Single substitutions in a nanobody directed at a DUF488 family protein

The site on this DUF488 family protein poses a mixed chemical problem. Its largely helical surface sets leucines, alanines and a tryptophan beside an aspartate and a glutamine, so a binder must cover nonpolar side chains without depriving nearby polar groups of partners. Nothing here has been assayed: all structures and effects on binding are computed.

Target sequence: MDRVLRMKRVYDPPAGDDGHRVLVDRLWPRGLAKEAARVDEWPKEVTPSTELRKWYHEDPDGRRDEFTRRYLHELDGPDQQAGLARLWAALGRGPVTLLTSAKDVAHSHVPVLVSVLEGKPGSGGHGGRPHGGGPKS

Starting nanobody sequence: QVQLVEYGGGSVQAGGYLRLSCVASGSSISDYIMGWYRQAPGKERELVASITTYGTTNYADSVKGRFTISRDNAKNTVYLQMNSLKPEDTAVYYCAALDVRSLGGMYWGQGTQVTVSS

Co-folded model of the target and the binder:
């Protein structure tokens, strides 16, 4: 199964191939009208808690690993799992683009969320995750 | 990590029923969001039903009211009860497991064929 999942700044213009456009920030982007953003879904439950986000922004370079662990833990909650399941369903129907106002998307929470949502048939049947064990590829 | 094997597929007349089972090994399903997907010829794979570790369920609109997902963590098994089957339900059905706490952790079975004849 080959699903299309992208990350994009919400301020970048909508593209015809974005598919289902999902805002994954807790707060609405400053200075952007809802009509212009063309956001199809705003699942706040899959975003980091306000407390975690503020804590991370005090020292992003030093806190990245711990932020990732805490965010993954938050995503395991009941509302969060329900939200993830809905996004999973959307990926089955077509392309999904995750949108954020973060200036540096690569160091935002969005790559963590992308990693949770991605998966491949049969990838977990032999030796688990591709992580650097013996006969790897 | 977790390996998933589907059972219970087959052929049935419209209006009939089937119960699919997905037996897991290698890990306990108690830590996974479990789901059933299906793929009909010429169509994209779609999520049919999911069940969280808390028991919260979600269904595709096309099956709501007819299909029921359940989990039995003690038997490491997930079920899909399919009632009032229609020819449109004909597809390969796949069991899936999502480990939220592990980066990139989604696992699939090999699928089981369900065929519903008029």
């Amino acid at each position: 199964m080959d699903r299309v999942l992208r990350m994009k700044r919400v301020y970048d213009p909508p593209a015809g191939d974005d598919g289902h456009r999902v805002l994954v920030d807790r707060l609405w982007p400053r200075g952007l009208a809802k009509e212009a953003a063309r956001v199809d879904e705003w699942p706040k439950e899959v975003t980091p808690s306000t407390e975690l986000r503020k804590w991370y922004h005090e020292d992003p370079d030093g806190r990245r690993d711990e932020f990732t662990r805490r965010y993954l833990h938050e995503l395991d909650g009941p509302d969060q799992q329900a939200g993830l399941a809905r996004l999973w369903a959307a990926l089955g129907r077509g392309p999904v683009t995750l949108l954020t106002s973060a200036k540096d998307v690569a160091h935002s929470h969005v790559p963590v969320l992308v990693s949770v949502l991605e998966g491949k048939p049969g990838s977990g049947g032999h030796g688990g995750r591709p992580h650097g064990g013996g006969p790897k590829s | 990590q977790v390996q998933l094997v589907e059972y219970g597929g087959g052929s049935v007349q419209a209006g009939g029923y089937l119960r699919l089972s997905c037996v897991a090994s290698g890990s306990s399903i108690s830590d996974y969001i479990m789901g059933w997907y299906r793929q009909a010829p010429g169509k994209e794979r779609e999520l049919v039903a999911s069940i969280t570790t808390y028991g919260t369920t979600n269904y595709a609109d096309s099956v709501k009211g007819r299909f029921t997902i359940s989990r039995d963590n003690a038997k490491n098994t997930v079920y899909l009860q399919m009632n009032s089957l229609k020819p449109e339900d004909t597809a390969v059905y796949y069991c899936a497991a999502l480990d939220v706490r592990s980066l990139g952790g989604m696992y699939w079975g090999q699928g089981t064929q369900v065929t519903v004849s008029s």

Numbering runs sequentially along each chain and follows no antibody scheme. In the starting model, the binder's CDR1 and CDR2 loops meet target Q81, CDR3 lies against target L72, L75, D76, L84 and W88, and framework residues extend the interface. Each candidate carries a substitution in the template, meaning the best binder design so far.

Swapping in M106D is predicted to leave the binder far weaker. The CDR3 methionine rests against target W88, whereas the aspartate variant has no reliable modelled placement. A likely cause is the cost of stripping water from a carboxylate beside the indole ring.

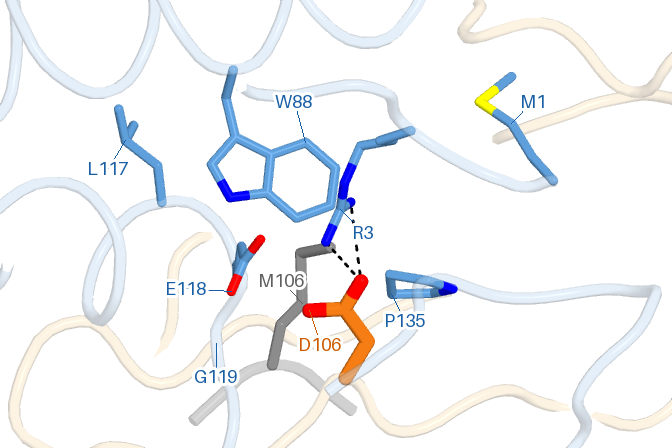
M106D is shown near target W88, L117 and E118, with the old side chain gray, the new one orange and target residues blue. The close-ups each come from a single predicted structure, whose polar contacts are dashed; the discussion ignores those that don't recur across predictions.

S102R, also in CDR3, leaves the binder stronger in the prediction and becomes the template. The serine has no consistent target contact, and the arginine only grazes target L72. The binder shifts, however, and its R101 gains contact with target H73, so the benefit may be indirect.

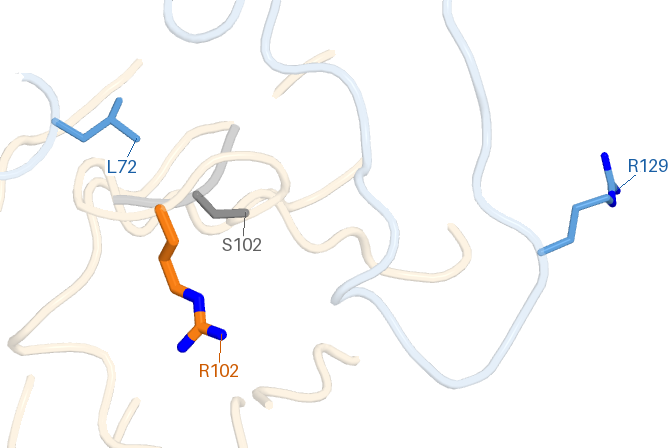
S102R is shown with target L72 and R129.

The R101S variant, modelled in complex with the target, is seemingly a weaker binder. This CDR3 arginine lies against target H73 and D76 and forms a salt bridge with the latter. Serine, apparently too short to reach either, merely brushes target L72.

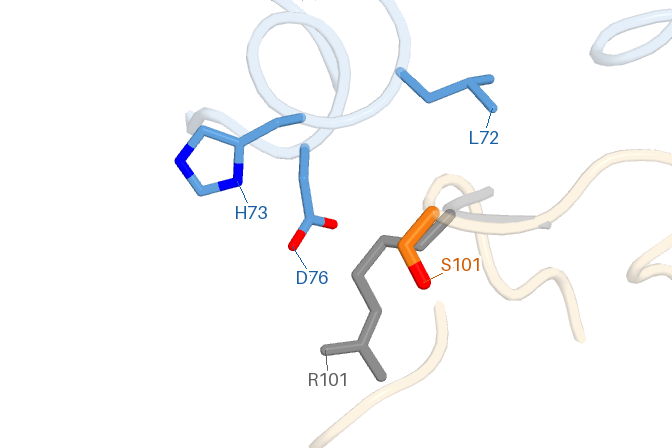
R101S is shown with target L72, H73 and D76.

Assuming the binder acquires Y54R, the complex is expected to be far less stable. The CDR2 tyrosine hydrogen-bonds to the backbone of target D76 and covers target G77, P78 and Q81. With arginine, no dependable binding geometry emerges, suggesting that a flexible, charged chain cannot stand in for the flat ring.

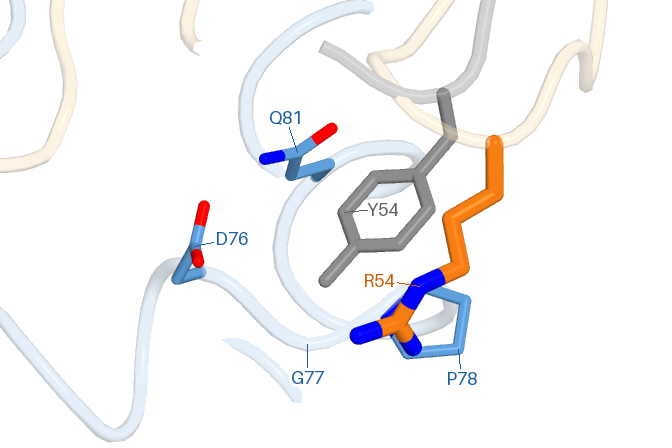
Y54R is shown with target D76, G77, P78 and Q81.

Introducing R101L is predicted to weaken binding. Leucine still touches target H73 and D76 but cannot form the salt bridge, and it offers the carboxylate only hydrocarbon. As the binder moves, its N58 and D61 also lose contact with target A85 and R93, respectively.

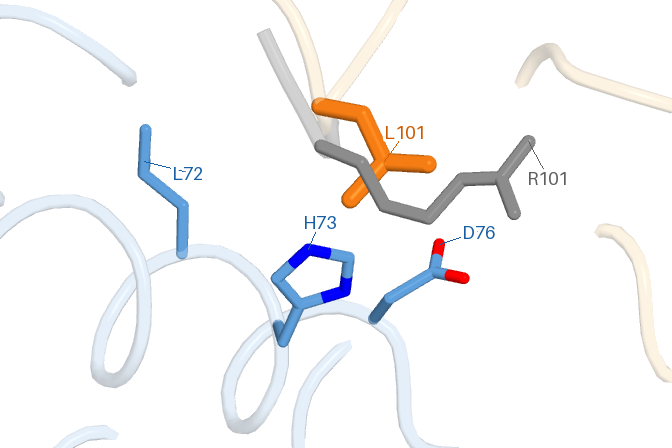
R101L is shown with target L72, H73 and D76.

N58Y, in CDR2, leaves predicted binding about as good as before and is not carried forward. The asparagine touches target A85, while the tyrosine meets target A89. Binder V100 gains contact with target D76, but binder R101 loses its salt bridge and its contact with target H73, and binder D61 leaves target R93. These changes may roughly cancel.

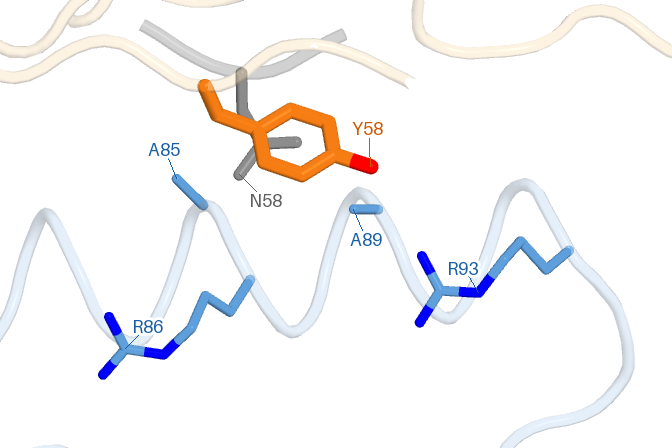
N58Y is shown with target A85, R86, A89 and R93.

Modelled with the target, the Y54G candidate appears to be a much weaker binder. Glycine removes the side chain that spans target D76 to Q81, and the nanobody can no longer be placed with confidence. Added loop flexibility may compound the loss of the ring.

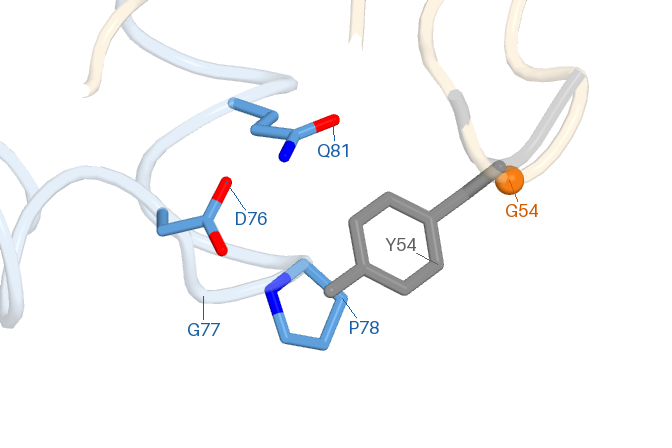
Y54G is shown with target D76, G77, P78 and Q81.

If the binder acquires R101E, the complex is predicted to be less stable. Glutamate makes a hydrogen bond to target H73, but it puts a negative charge beside target D76, where arginine forms a salt bridge. The repulsion plausibly outweighs the new bond, and the contacts of binder N58 and D61 also disappear.

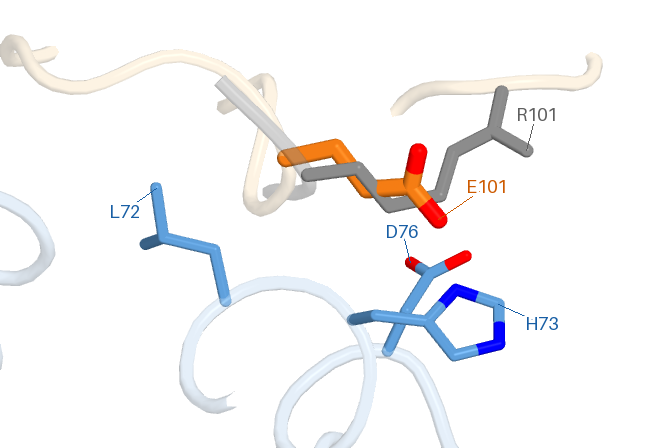
R101E is shown with target L72, H73 and D76.

Swapping in Y54N is expected to make the binder far weaker. Asparagine only skims target P78, giving up the hydrogen bond to the target D76 backbone and the contacts with target G77 and Q81. New contacts made by binder L47 and V100 in the shifted complex evidently do not compensate.

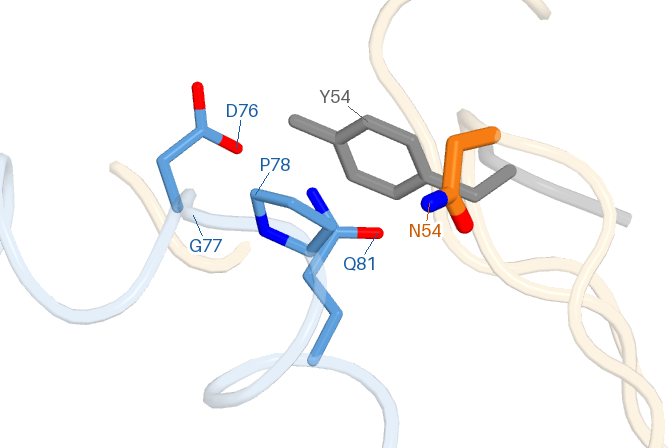
Y54N is shown with target D76, G77, P78 and Q81.

Y54T leaves the binder much weaker in the model. Threonine retains only a glancing contact with target P78, and binder R101 loses its salt bridge to target D76. A hydroxyl alone therefore seems insufficient without the reach and surface of the tyrosine ring.

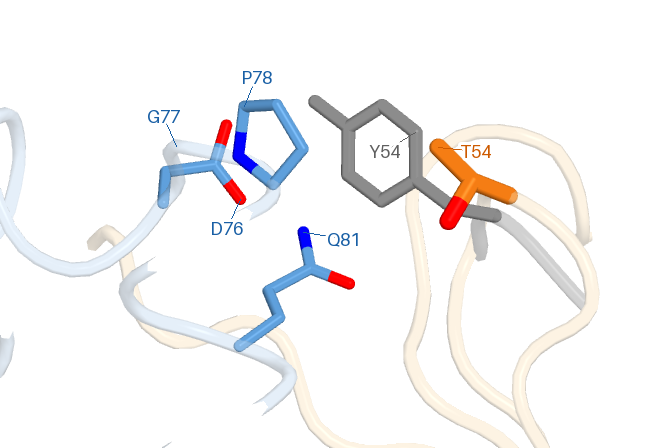
Y54T is shown with target D76, G77, P78 and Q81.

The modelled R101Q variant is seemingly no different as a binder, and the template keeps its arginine. Glutamine stays against target D76 without the salt bridge or the contact with target H73. In the binder's framework, Y37 gains a hydrogen bond and packing with target W88, and L47 meets target A89, which may offset the loss. Binder N58 and D61 lose their contacts here too, so that loss alone is unlikely to explain the leucine and glutamate results. A long polar side chain without negative charge appears sufficient at this position.

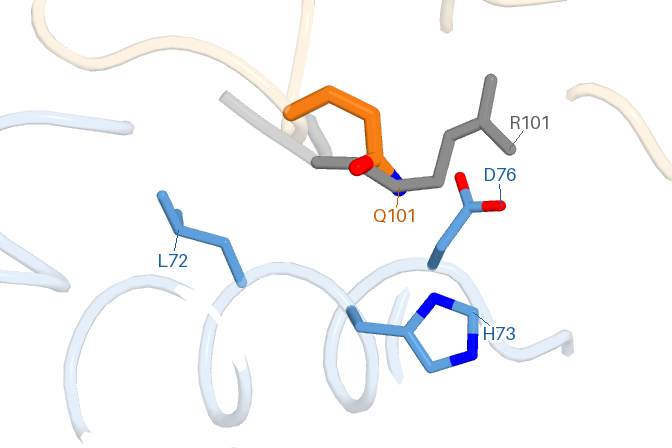
R101Q is shown with target L72, H73 and D76.

Assuming the binder takes on I33F in CDR1, the computed complex is less stable. Isoleucine touches target Q81 and W88, and phenylalanine adds target L84 and A85. The binder shifts, however, and its T52 loses contact with target Q81, while its T53 loses a backbone hydrogen bond to the same residue. The larger ring seems to gain nonpolar contact at the expense of the CDR2 fit.

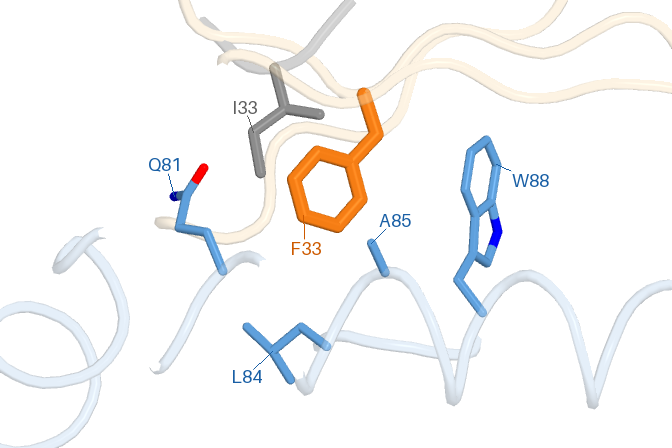
I33F is shown with target Q81, L84, A85 and W88.

Introducing R102I is predicted to give an about equally good binder, so the template stands. Isoleucine, like arginine, scarcely reaches target L72. Binder V100 gains contact with target D76 as binder R101 loses its salt bridge. The earlier gain over serine thus probably does not depend on a positive charge at position 102.

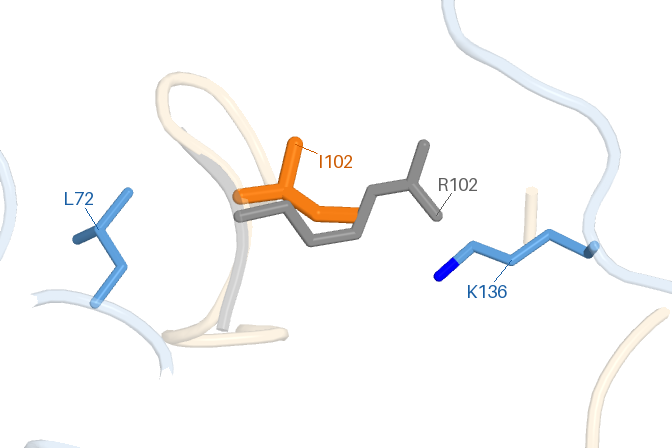
R102I is shown with target L72 and K136.

T53S, in CDR2, leaves the binder stronger by prediction and joins S102R in the template. Serine preserves both the backbone and side-chain hydrogen bonding to target Q81. Binder L47, V100 and M106 gain contact with target A89, D76 and W88, respectively, while contacts with target L75, A85 and R93 lapse. Removing the methyl group may let the binder settle more favorably with its polar anchor intact.

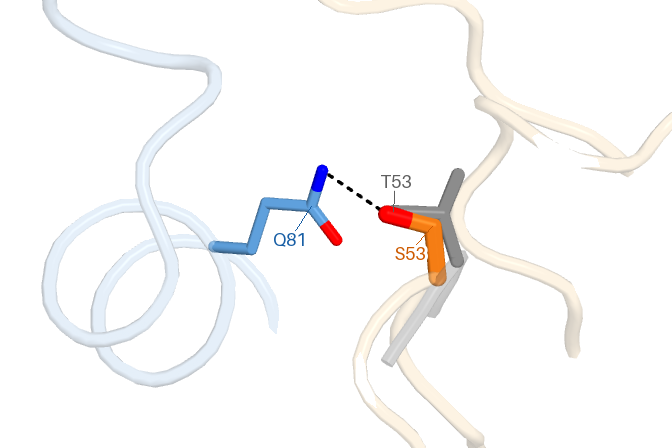
T53S is shown with target Q81.

The M106L candidate, modelled on the target, seems to bind about as well as the template and is not retained. Leucine keeps the contact with target W88 and touches target E118 in place of G119. Taken with the aspartate result, this suggests that nonpolar character matters more here than exact shape.

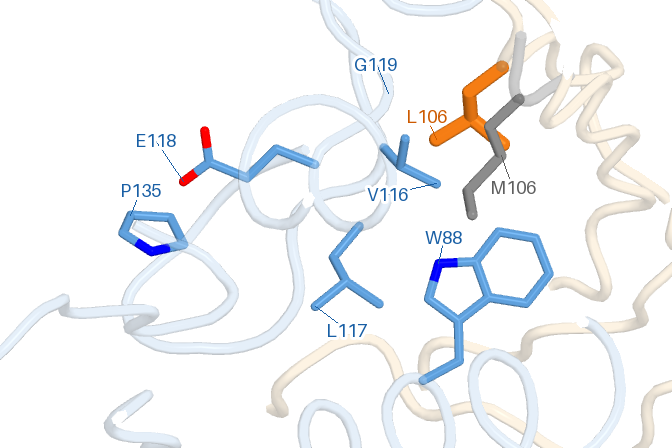
M106L is shown with target W88, E118 and G119.

If the binder acquires L98S in CDR3, the complex is predicted to be far more stable, and this candidate becomes the template. Both leucine and serine lie against target W88, and although the binder shifts, the contacts do not explain so large a gain. Relief of crowding beside the tryptophan is one possibility.

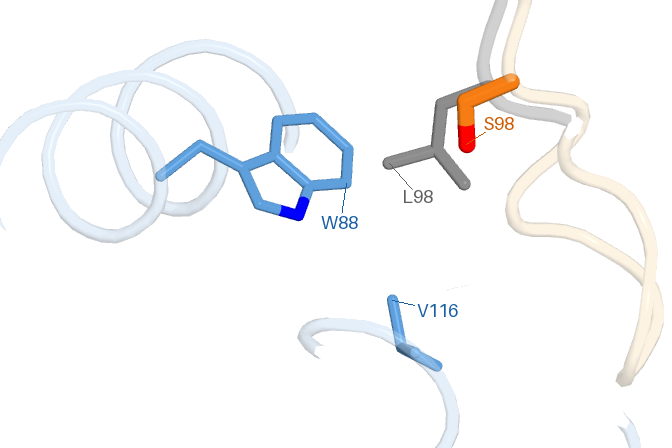
L98S is shown with target W88 and V116.

Swapping in V100P is expected to leave the binder far weaker. The CDR3 valine fits against target L75, D76 and L84, whereas proline makes no lasting contact in the shifted complex. Proline restricts the backbone and lacks an amide hydrogen, so it may distort the loop that presents this position.

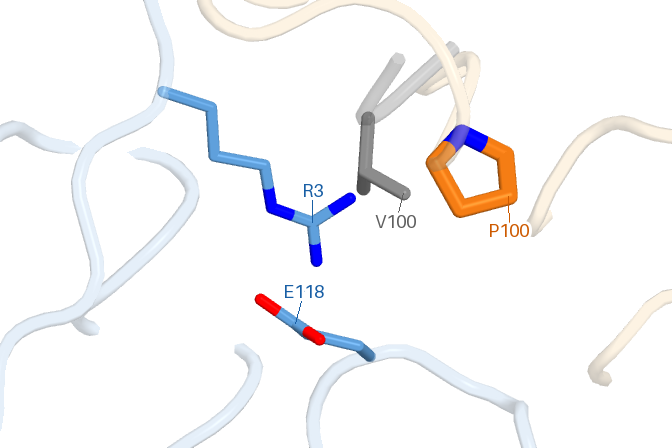
V100P is shown with target R3 and E118, with the old binder superimposed on the new pose.

The best design overall is T53S+L98S+S102R. It is predicted to bind far better than the starting nanobody, and its interface is modelled with confidence.

Final sequence: QVQLVEYGGGSVQAGGYLRLSCVASGSSISDYIMGWYRQAPGKERELVASITSYGTTNYADSVKGRFTISRDNAKNTVYLQMNSLKPEDTAVYYCAASDVRRLGGMYWGQGTQVTVSS

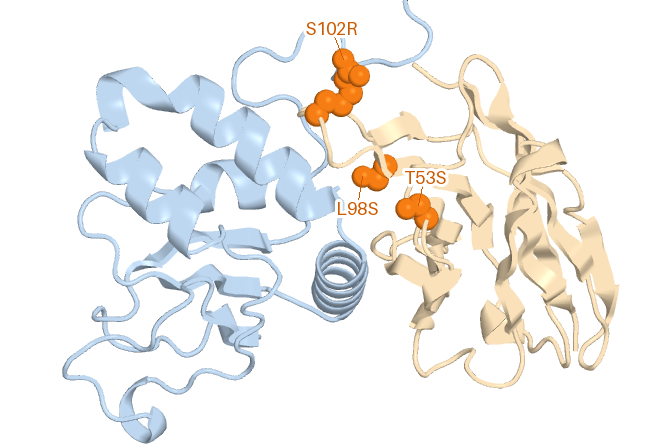
The whole final complex is shown with the target pale blue, the binder pale orange and the side chains that differ from the start as orange spheres.

Against this target, the predictions favor a binder anchored through CDR2 and CDR3. In CDR2, they favor tyrosine at position 54, covering target G77, P78 and Q81 and bonding to the D76 backbone, although other aromatic residues are untested. Beside it, position 53 does best with a small serine that hydrogen-bonds to target Q81. In CDR3, they favor valine at 100 against target L75 and L84, and methionine or leucine at 106 against target W88. Serine is strongly preferred to leucine at 98, even though it faces the same tryptophan. Position 101 suits arginine or glutamine next to target D76, and the salt bridge appears optional, being absent from the final model. Position 102 accepts arginine or isoleucine despite making little contact.

The predictions disfavor acidic residues at binder positions 101 and 106, serine or leucine at 101, small residues or arginine at 54, proline at 100, and phenylalanine in place of isoleucine at 33. Extra bulk and extra contacts do not reliably improve predicted binding here, whereas a smaller side chain that keeps its existing partner can.